Substitutions in a nanobody against a Rickettsia nuclease-family protein

The starting design was a 124-residue nanobody modelled against the strands and adjoining loops of a PD-(D/E)XK nuclease transposase family protein from Rickettsia rhipicephali. All structures and binding outcomes here were computed, with no measured affinities behind them.

Target sequence: MFDLKVKDETGRWYIIEMQRKMEKDYLNRTQLYGCYTYVSQIKKGMKHKDLLPVVIISIIRAKALPDELPYISYHHIKESNTHKQYLFSLTYVFIELGKFKKK

Starting nanobody: QVQLQESGGGLVQTGGSLRLSCKASGRTSSIILVAWSRQAPGKQREFVASIVTATDTTYYSGSVKGRFTVSRDNAKETVYLQMNDLKPEDSAVYYCAALALPGESGYTRIPTYWGRGTQVTVSS

The two are predicted to dock like this:
Amino acid sequence: MFDLKVKDETGRWYIIEMQRKMEKDYLNRTQLYGCYTYVSQIKKGMKHKDLLPVVIISIIRAKALPDELPYISYHHIKESNTHKQYLFSLTYVFIELGKFKKK
Amino acid sequence: QVQLQESGGGLVQTGGSLRLSCKASGRTSSIILVAWSRQAPGKQREFVASIVTATDTTYYSGSVKGRFTVSRDNAKETVYLQMNDLKPEDSAVYYCAALALPGESGYTRIPTYWGRGTQVTVSS
Repeated sequence: MFDLKVKDETGRWYIIEMQRKMEKDYLNRTQLYGCYTYVSQIKKGMKHKDLLPVVIISIIRAKALPDELPYISYHHIKESNTHKQYLFSLTYVFIELGKFKKK
Repeated sequence: QVQLQESGGGLVQTGGSLRLSCKASGRTSSIILVAWSRQAPGKQREFVASIVTATDTTYYSGSVKGRFTVSRDNAKETVYLQMNDLKPEDSAVYYCAALALPGESGYTRIPTYWGRGTQVTVSS
């Protein structure tokens, strides 16, 4: 369904999407992947407390975001006034290879 | 958490070949991507090639596509950059970097670990 689903040593799942070409609606499609992945966890008898957070890691050869953003950018759901995070279910990480620089 | 050591740089004639190695140690099972970049004197660092560790899917910059090949030896925890048909404009310090899953406490952060670099010089 997605390019890659990776489990780290703590048992946490990550979805890694690799983009060869930048498409016009890439940011919308990426958000859709996150939502779909989160909903896809639902099984008969599953409790909401057992839902795992989803991290979509997009590895992009082309630029997707403004140049002032670093090569790795993190996109979280945050409370708008304090910028604190209480909603952890969806996270989007962009790795833009064209911006890949030391530091 | 992850340490990287590049090797294999040196002096080579135009049209020659060289193979760089990036050996990883530490929490290597957490690595999701290894990338090569390079920086020539007076220029900005640029992306060269990368490999996704779970699938060995590779990406190349346009300037090296068809001449360079990135590969991985999982048993040796080493990523290679085979550089063929080298040109003077390929002269640079080559760096490897690893992006690793953060584990429990930092699961939304993808730390990047850098090697020290290895010099490649292509003479005309």

Numbering ran sequentially along each chain, without an antibody scheme. In CDR3, L99 lay against target I72 and I95, L101 and P102 met target Y14, and I110 contacted target I57 and V93 while making a backbone hydrogen bond to target Y74. In CDR2, V52, T57 and Y59 gathered around target M18. Framework residues F47 and W114, with A35 of CDR1, met target F100. This design was the initial reference, meaning the best so far, on which each mutant was built and against which it was judged.

G103->V reduced predicted binding. The glycine had only grazed target D8 and T10, and the mutant could not be placed reliably. A branched hydrophobic side chain may have suited this polar edge poorly, though no new contacts were available to support that idea.

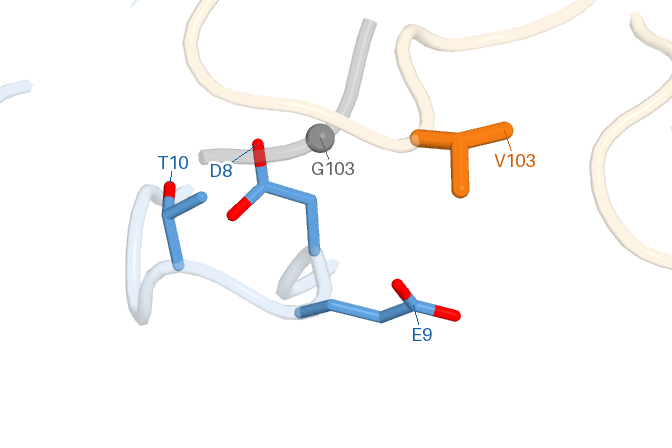
G103->V beside target D8, E9 and T10, with the old side chain in gray, the new one in orange and target residues in blue. Here and below, any dashes link polar atoms that lie close in one sampled model; only those that persist from model to model count as bonds in the text.

S50->V + T112->I was expected to hurt. S50 had been in marginal contact with target L97, while T112 had rested on target Y71 and hydrogen-bonded to it. Isoleucine has no hydroxyl to offer, but without a dependable model of the complex, neither substitution could be singled out.

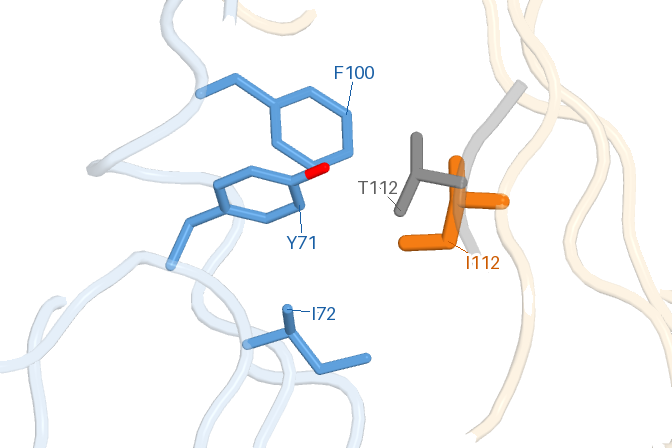
T112->I with target Y71, I72 and F100.

With S50->D + R109->Q, predicted binding was essentially unchanged. D50 formed a salt bridge with target R61, and binder L33 reached target I59. However, Q109 kept little of the arginine's contact with target Y74, and binder T57 and Y59 came away from target M18. The gains and losses may have cancelled, and the reference stayed as it was.

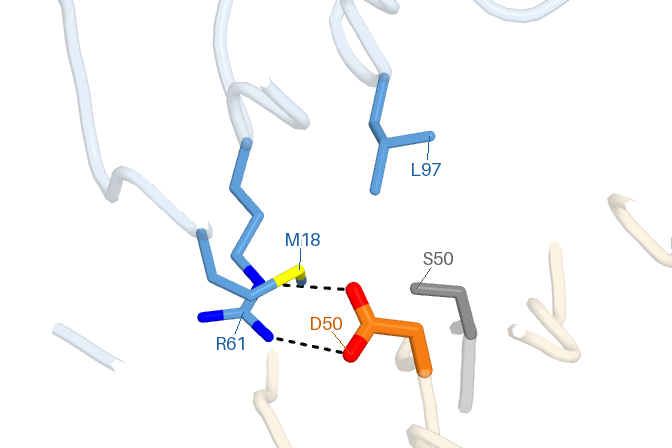
S50->D with target M18, R61 and L97.

L99->F + Y107->R was expected to enhance affinity. F99 kept the leucine's contacts with target I72 and I95 and extended to target Y71 and F100, a hydrophobic and aromatic patch plausibly better filled by a ring. R107 made a backbone hydrogen bond to target R12, which the tyrosine had only brushed. Elsewhere, binder L33 gained target I59, while binder R27 lost its salt bridge to target E9 and binder T112 its hydrogen bond to target Y71. The two substitutions were not tested apart, and both entered the new reference.

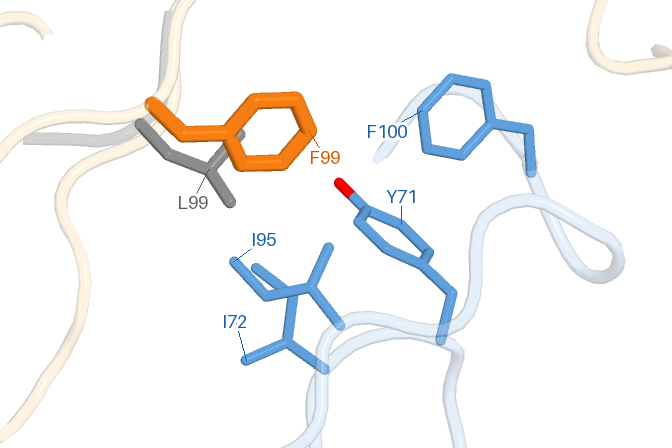
L99->F among target Y71, I72, I95 and F100.

A35->I + P102->Y + R109->I + I110->W sharply reduced predicted binding. All four original residues had been engaged: A35 with target F100, P102 with target Y14, R109 with target Y74, and I110 with target I57 and Y74. No credible bound arrangement emerged. Enlarging three side chains that already touched the target may have crowded the interface.

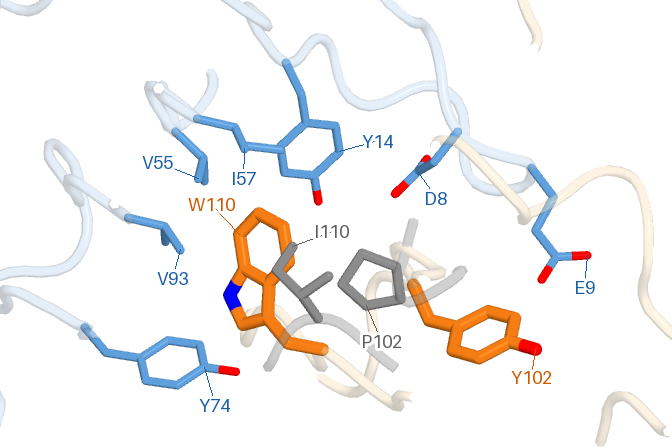
I110->W and P102->Y with target Y14, I57, Y74 and V93.

I32->V + L33->Q + G103->F + T112->S was expected to hurt badly. I32 had contacted target I16 and I57, and L33 target I59, whereas the other two positions were peripheral. The mutant's placement was too uncertain to read. Shorter or more polar side chains facing those isoleucines were one possible cause, and a large ring beside target D8 and E9 was another.

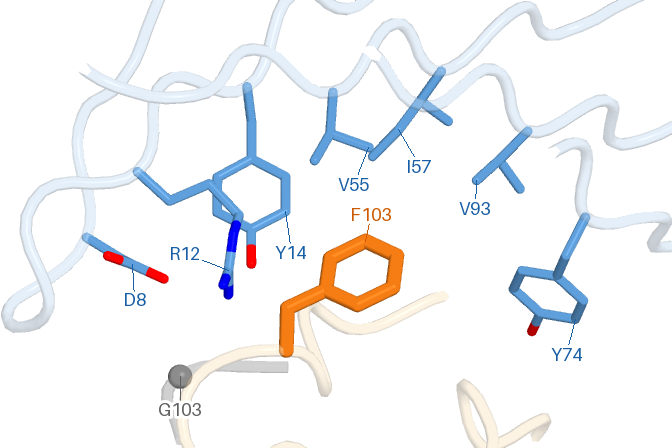
G103->F, with the mutant laid onto the earlier design's pose, shown with target D8, R12 and Y14.

T108->V improved predicted binding. The threonine had sat against target H76 and T91. Valine kept target T91 and exchanged the histidine for target R12 and V55, while a backbone hydrogen bond to target R12 passed from binder R107 to S105. Valine has nearly the shape of threonine, with a methyl in place of the hydroxyl, so this single substitution suggested that the site preferred a nonpolar surface. V108 was carried forward in the reference.

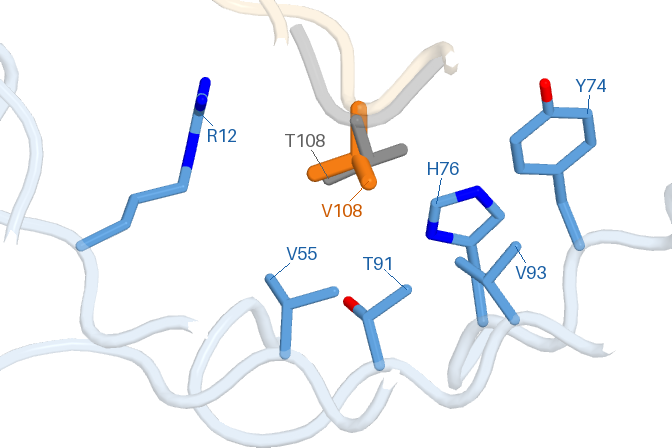
T108->V with target R12, V55, H76 and T91.

S50->L + G106->W + R107->Y + I110->L was expected to reduce affinity. L50 settled against target L97, and Y107 stayed marginal. W106 reached target F88 but lacked the glycine's backbone hydrogen bond to target R12. L110 retained the backbone bond to target Y74 while losing the packing against it, and binder I32, V52 and Y59 each shed a contact. The added hydrophobic surface apparently did not make up for a looser fit elsewhere.

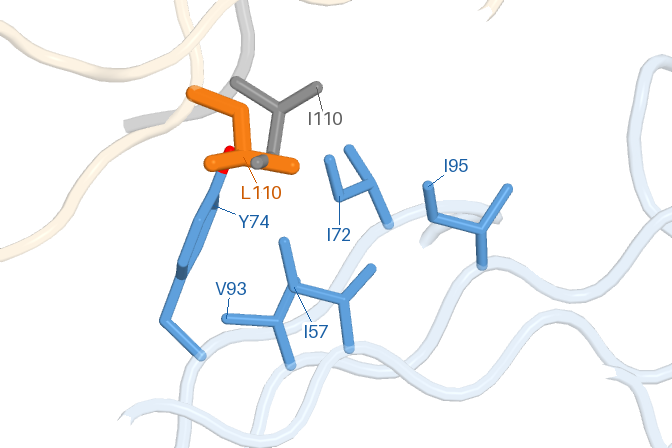
I110->L with target I57, I72, Y74 and V93.

For Y59->T + L101->N + G106->S + V108->Q, predicted binding was greatly reduced. T59 no longer reached target M18 or I59, N101 left target Y14, and Q108 gave up the valine's contacts with target R12, V55 and T91. The backbone hydrogen bonds from binder positions 105 and 106 to target R12 also disappeared. Polar amides are poor replacements for aliphatic side chains at packed sites, which may have loosened CDR3, although the four effects could not be separated.

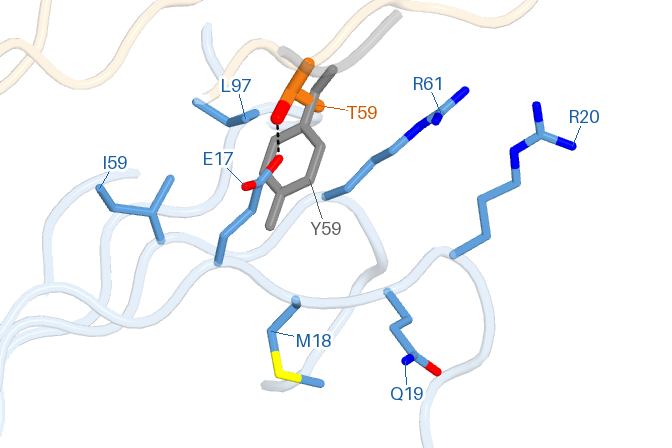
Y59->T with target M18, I59, R61 and L97.

L33->Y + Y59->T + G103->L + V108->A brought a large drop in predicted binding. In the reference, L33 and Y59 had shared target I59, G103 had skirted target D8 and T10, and V108 had occupied the site by target V55 and T91. The mutant gave no trustworthy pose, so crowding at binder positions 33 and 103, or a gap left by A108, remained conjecture.

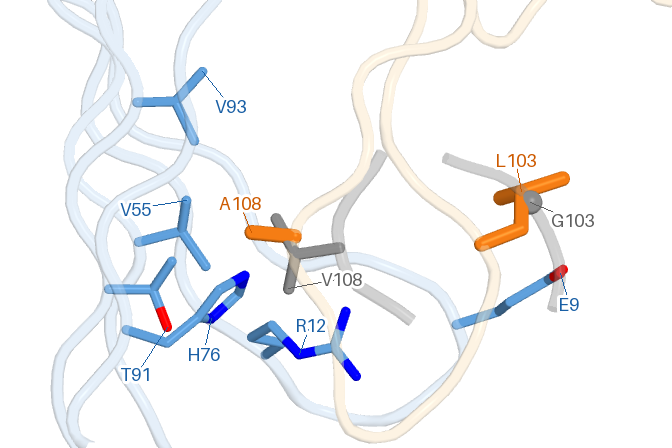
V108->A and G103->L with target E9, R12, V55 and T91.

L33->V + F99->V + S105->Y + I110->F was expected to weaken binding. V33 scarcely reached target I59, and V99 held target I72 and F100 but lost target Y71 and I95. Y105 lay against target T10 in place of the serine's backbone bond to target R12, and F110 traded target I72 for Y14. Binder R27 recovered its salt bridge to target E9, but the two valines may have left their hydrophobic sites underfilled.

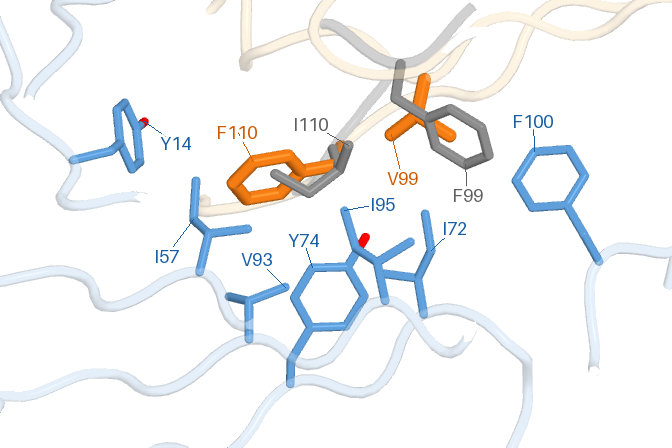
I110->F and F99->V with target Y14, I72, Y74, I95 and F100.

After L101->M + P102->V + G106->M + R109->A, predicted binding was reduced. M101 preserved the contact with target Y14, but V102 did not, and A109 was left at the fringe of target Y74. M106 found target F88 while losing the backbone bond to target R12. Thinner coverage of the two target tyrosines and a weaker hold on the arginine offered a plausible explanation.

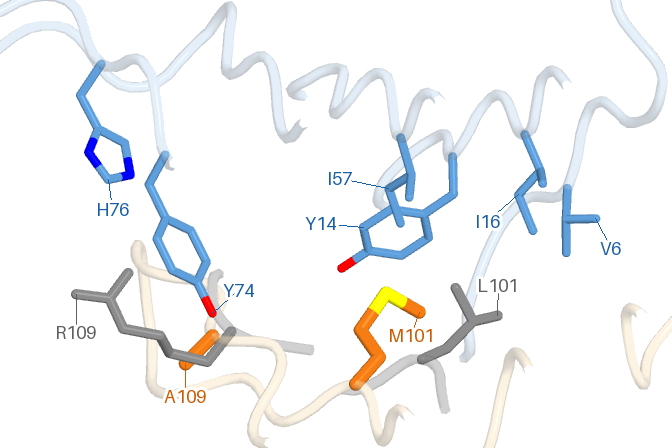
L101->M and R109->A with target V6, Y14, Y74 and H76.

G103->P + S105->G was expected to make little difference. P103 lost the glycine's faint contacts with target D8 and T10, and G105 lost the serine's backbone bond to target R12. Neither that bond nor glycine at binder position 103 therefore seemed essential. The reference was retained.

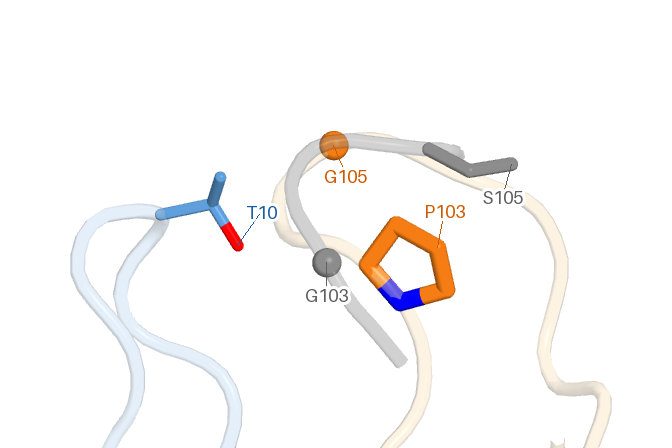
S105->G and G103->P near target T10.

V52->I + D56->G + Y59->A + T112->V was expected to help. I52 kept the valine's contact with target M18 and added target D3 and I59. A59 still touched target M18 but gave up the tyrosine's contacts with target I59, R61 and L97. Binder T57 gained packing and a hydrogen bond with target D3, while position 56 stayed off the target and position 112 remained marginal. Removing the ring and adding a glycine may have let CDR2 settle differently around the longer I52, though no substitution could be credited alone. All four passed into the reference.

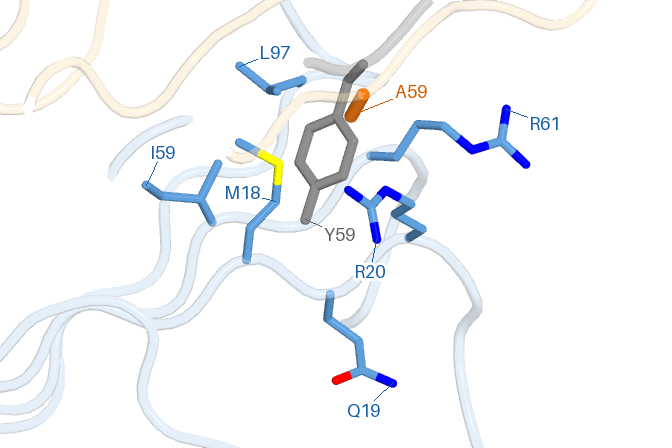
Y59->A with target M18, R20, I59, R61 and L97.

G106->Y left predicted binding about the same. The tyrosine kept the backbone hydrogen bond to target R12 and added no packing. The position evidently had room for a large side chain in this setting without benefiting from it, and the reference kept its glycine.

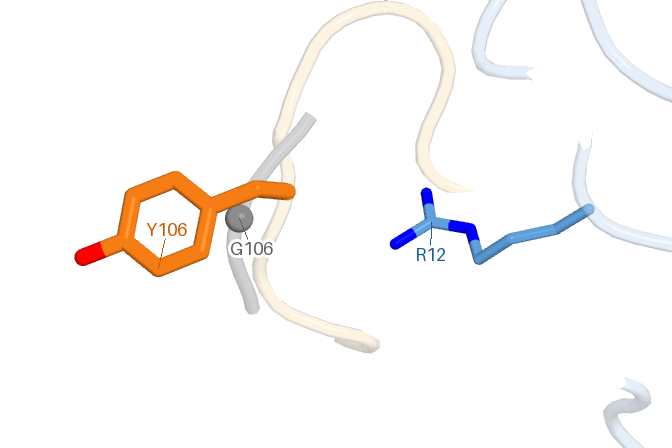
G106->Y beside target R12.

S50->V + I52->F + A54->F + L101->T was expected to reduce affinity substantially. V50 pressed more closely on target M18 and L97, F52 added target I16, and F54 remained on target L4. In contrast, T101 lost target Y14, binder T57 lost its packing with target D3, and binder T58 lost a backbone hydrogen bond to target R20. The extra bulk may have displaced CDR2, and, as with the earlier asparagine, a polar residue at position 101 failed to hold the target tyrosine.

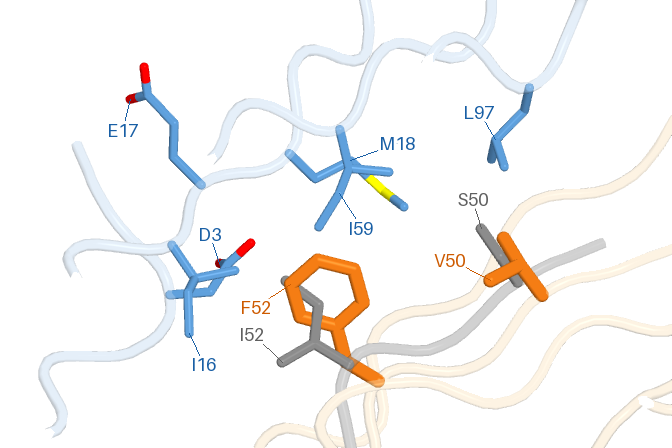
I52->F and S50->V with target D3, I16, M18, I59 and L97.

With I52->L + T55->S + P102->Y + G106->Y, predicted binding declined. L52 kept target M18 and I59 but lost target D3, S55 left target L4, and Y102 left target Y14. This time Y106 contacted target F88 instead of bonding to target R12, and binder V108 and R109 lost contacts too. Since G106->Y alone had been neutral, the cost probably came from the other substitutions or from their combination with it.

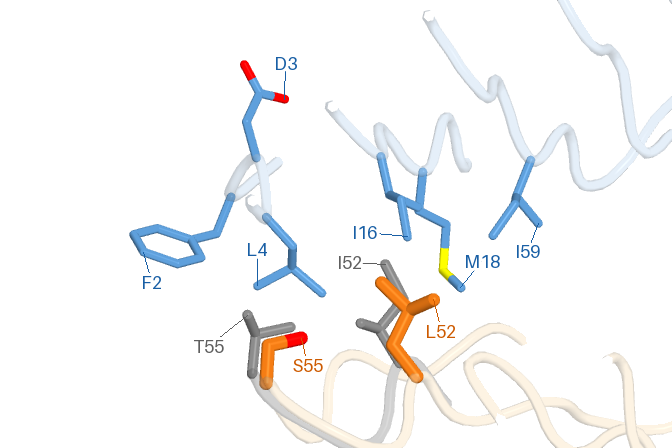
I52->L and T55->S with target D3, L4, M18 and I59.

The best design overall carried V52->I + D56->G + Y59->A + L99->F + Y107->R + T108->V + T112->V. Its predicted binding was far better than that of the starting nanobody, and its interface was modelled with confidence.

Final nanobody: QVQLQESGGGLVQTGGSLRLSCKASGRTSSIILVAWSRQAPGKQREFVASIITATGTTAYSGSVKGRFTVSRDNAKETVYLQMNDLKPEDSAVYYCAAFALPGESGRVRIPVYWGRGTQVTVSS

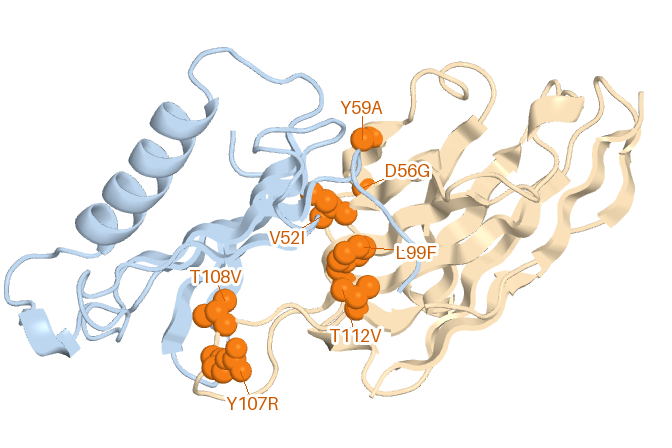
The whole final complex, with the target in pale blue, the binder in pale orange and side chains that differ from the start as orange spheres.

Taken together, the predictions favored hydrophobic side chains of fitting size across the target's strands, with backbone hydrogen bonds to target R12, R20 and Y74. The clearest preference was for a small, branched, nonpolar residue at binder position 108, facing target V55 and T91. The rest was inferred from combined substitutions. In CDR3, these pointed to an aromatic ring at 99 for the patch around target I72 and F100, leucine at 101 and proline at 102 over target Y14, and isoleucine at 110 against target Y74. In CDR2, they favored isoleucine at 52 together with a small residue at 59 around target M18, with binder T57 hydrogen-bonding to target D3. Binder L33 on target I59 and the framework aromatics F47 and W114 on target F100 completed the main hydrophobic surface.

The predictions disfavored mutants that put polar side chains at binder positions 101 or 108, shrank 99, replaced P102 or I110, placed valine, leucine or phenylalanine at 103, or enlarged several interface residues at once. New contacts with target F88 appeared only in mutants with reduced predicted binding, each of which had also lost established contacts.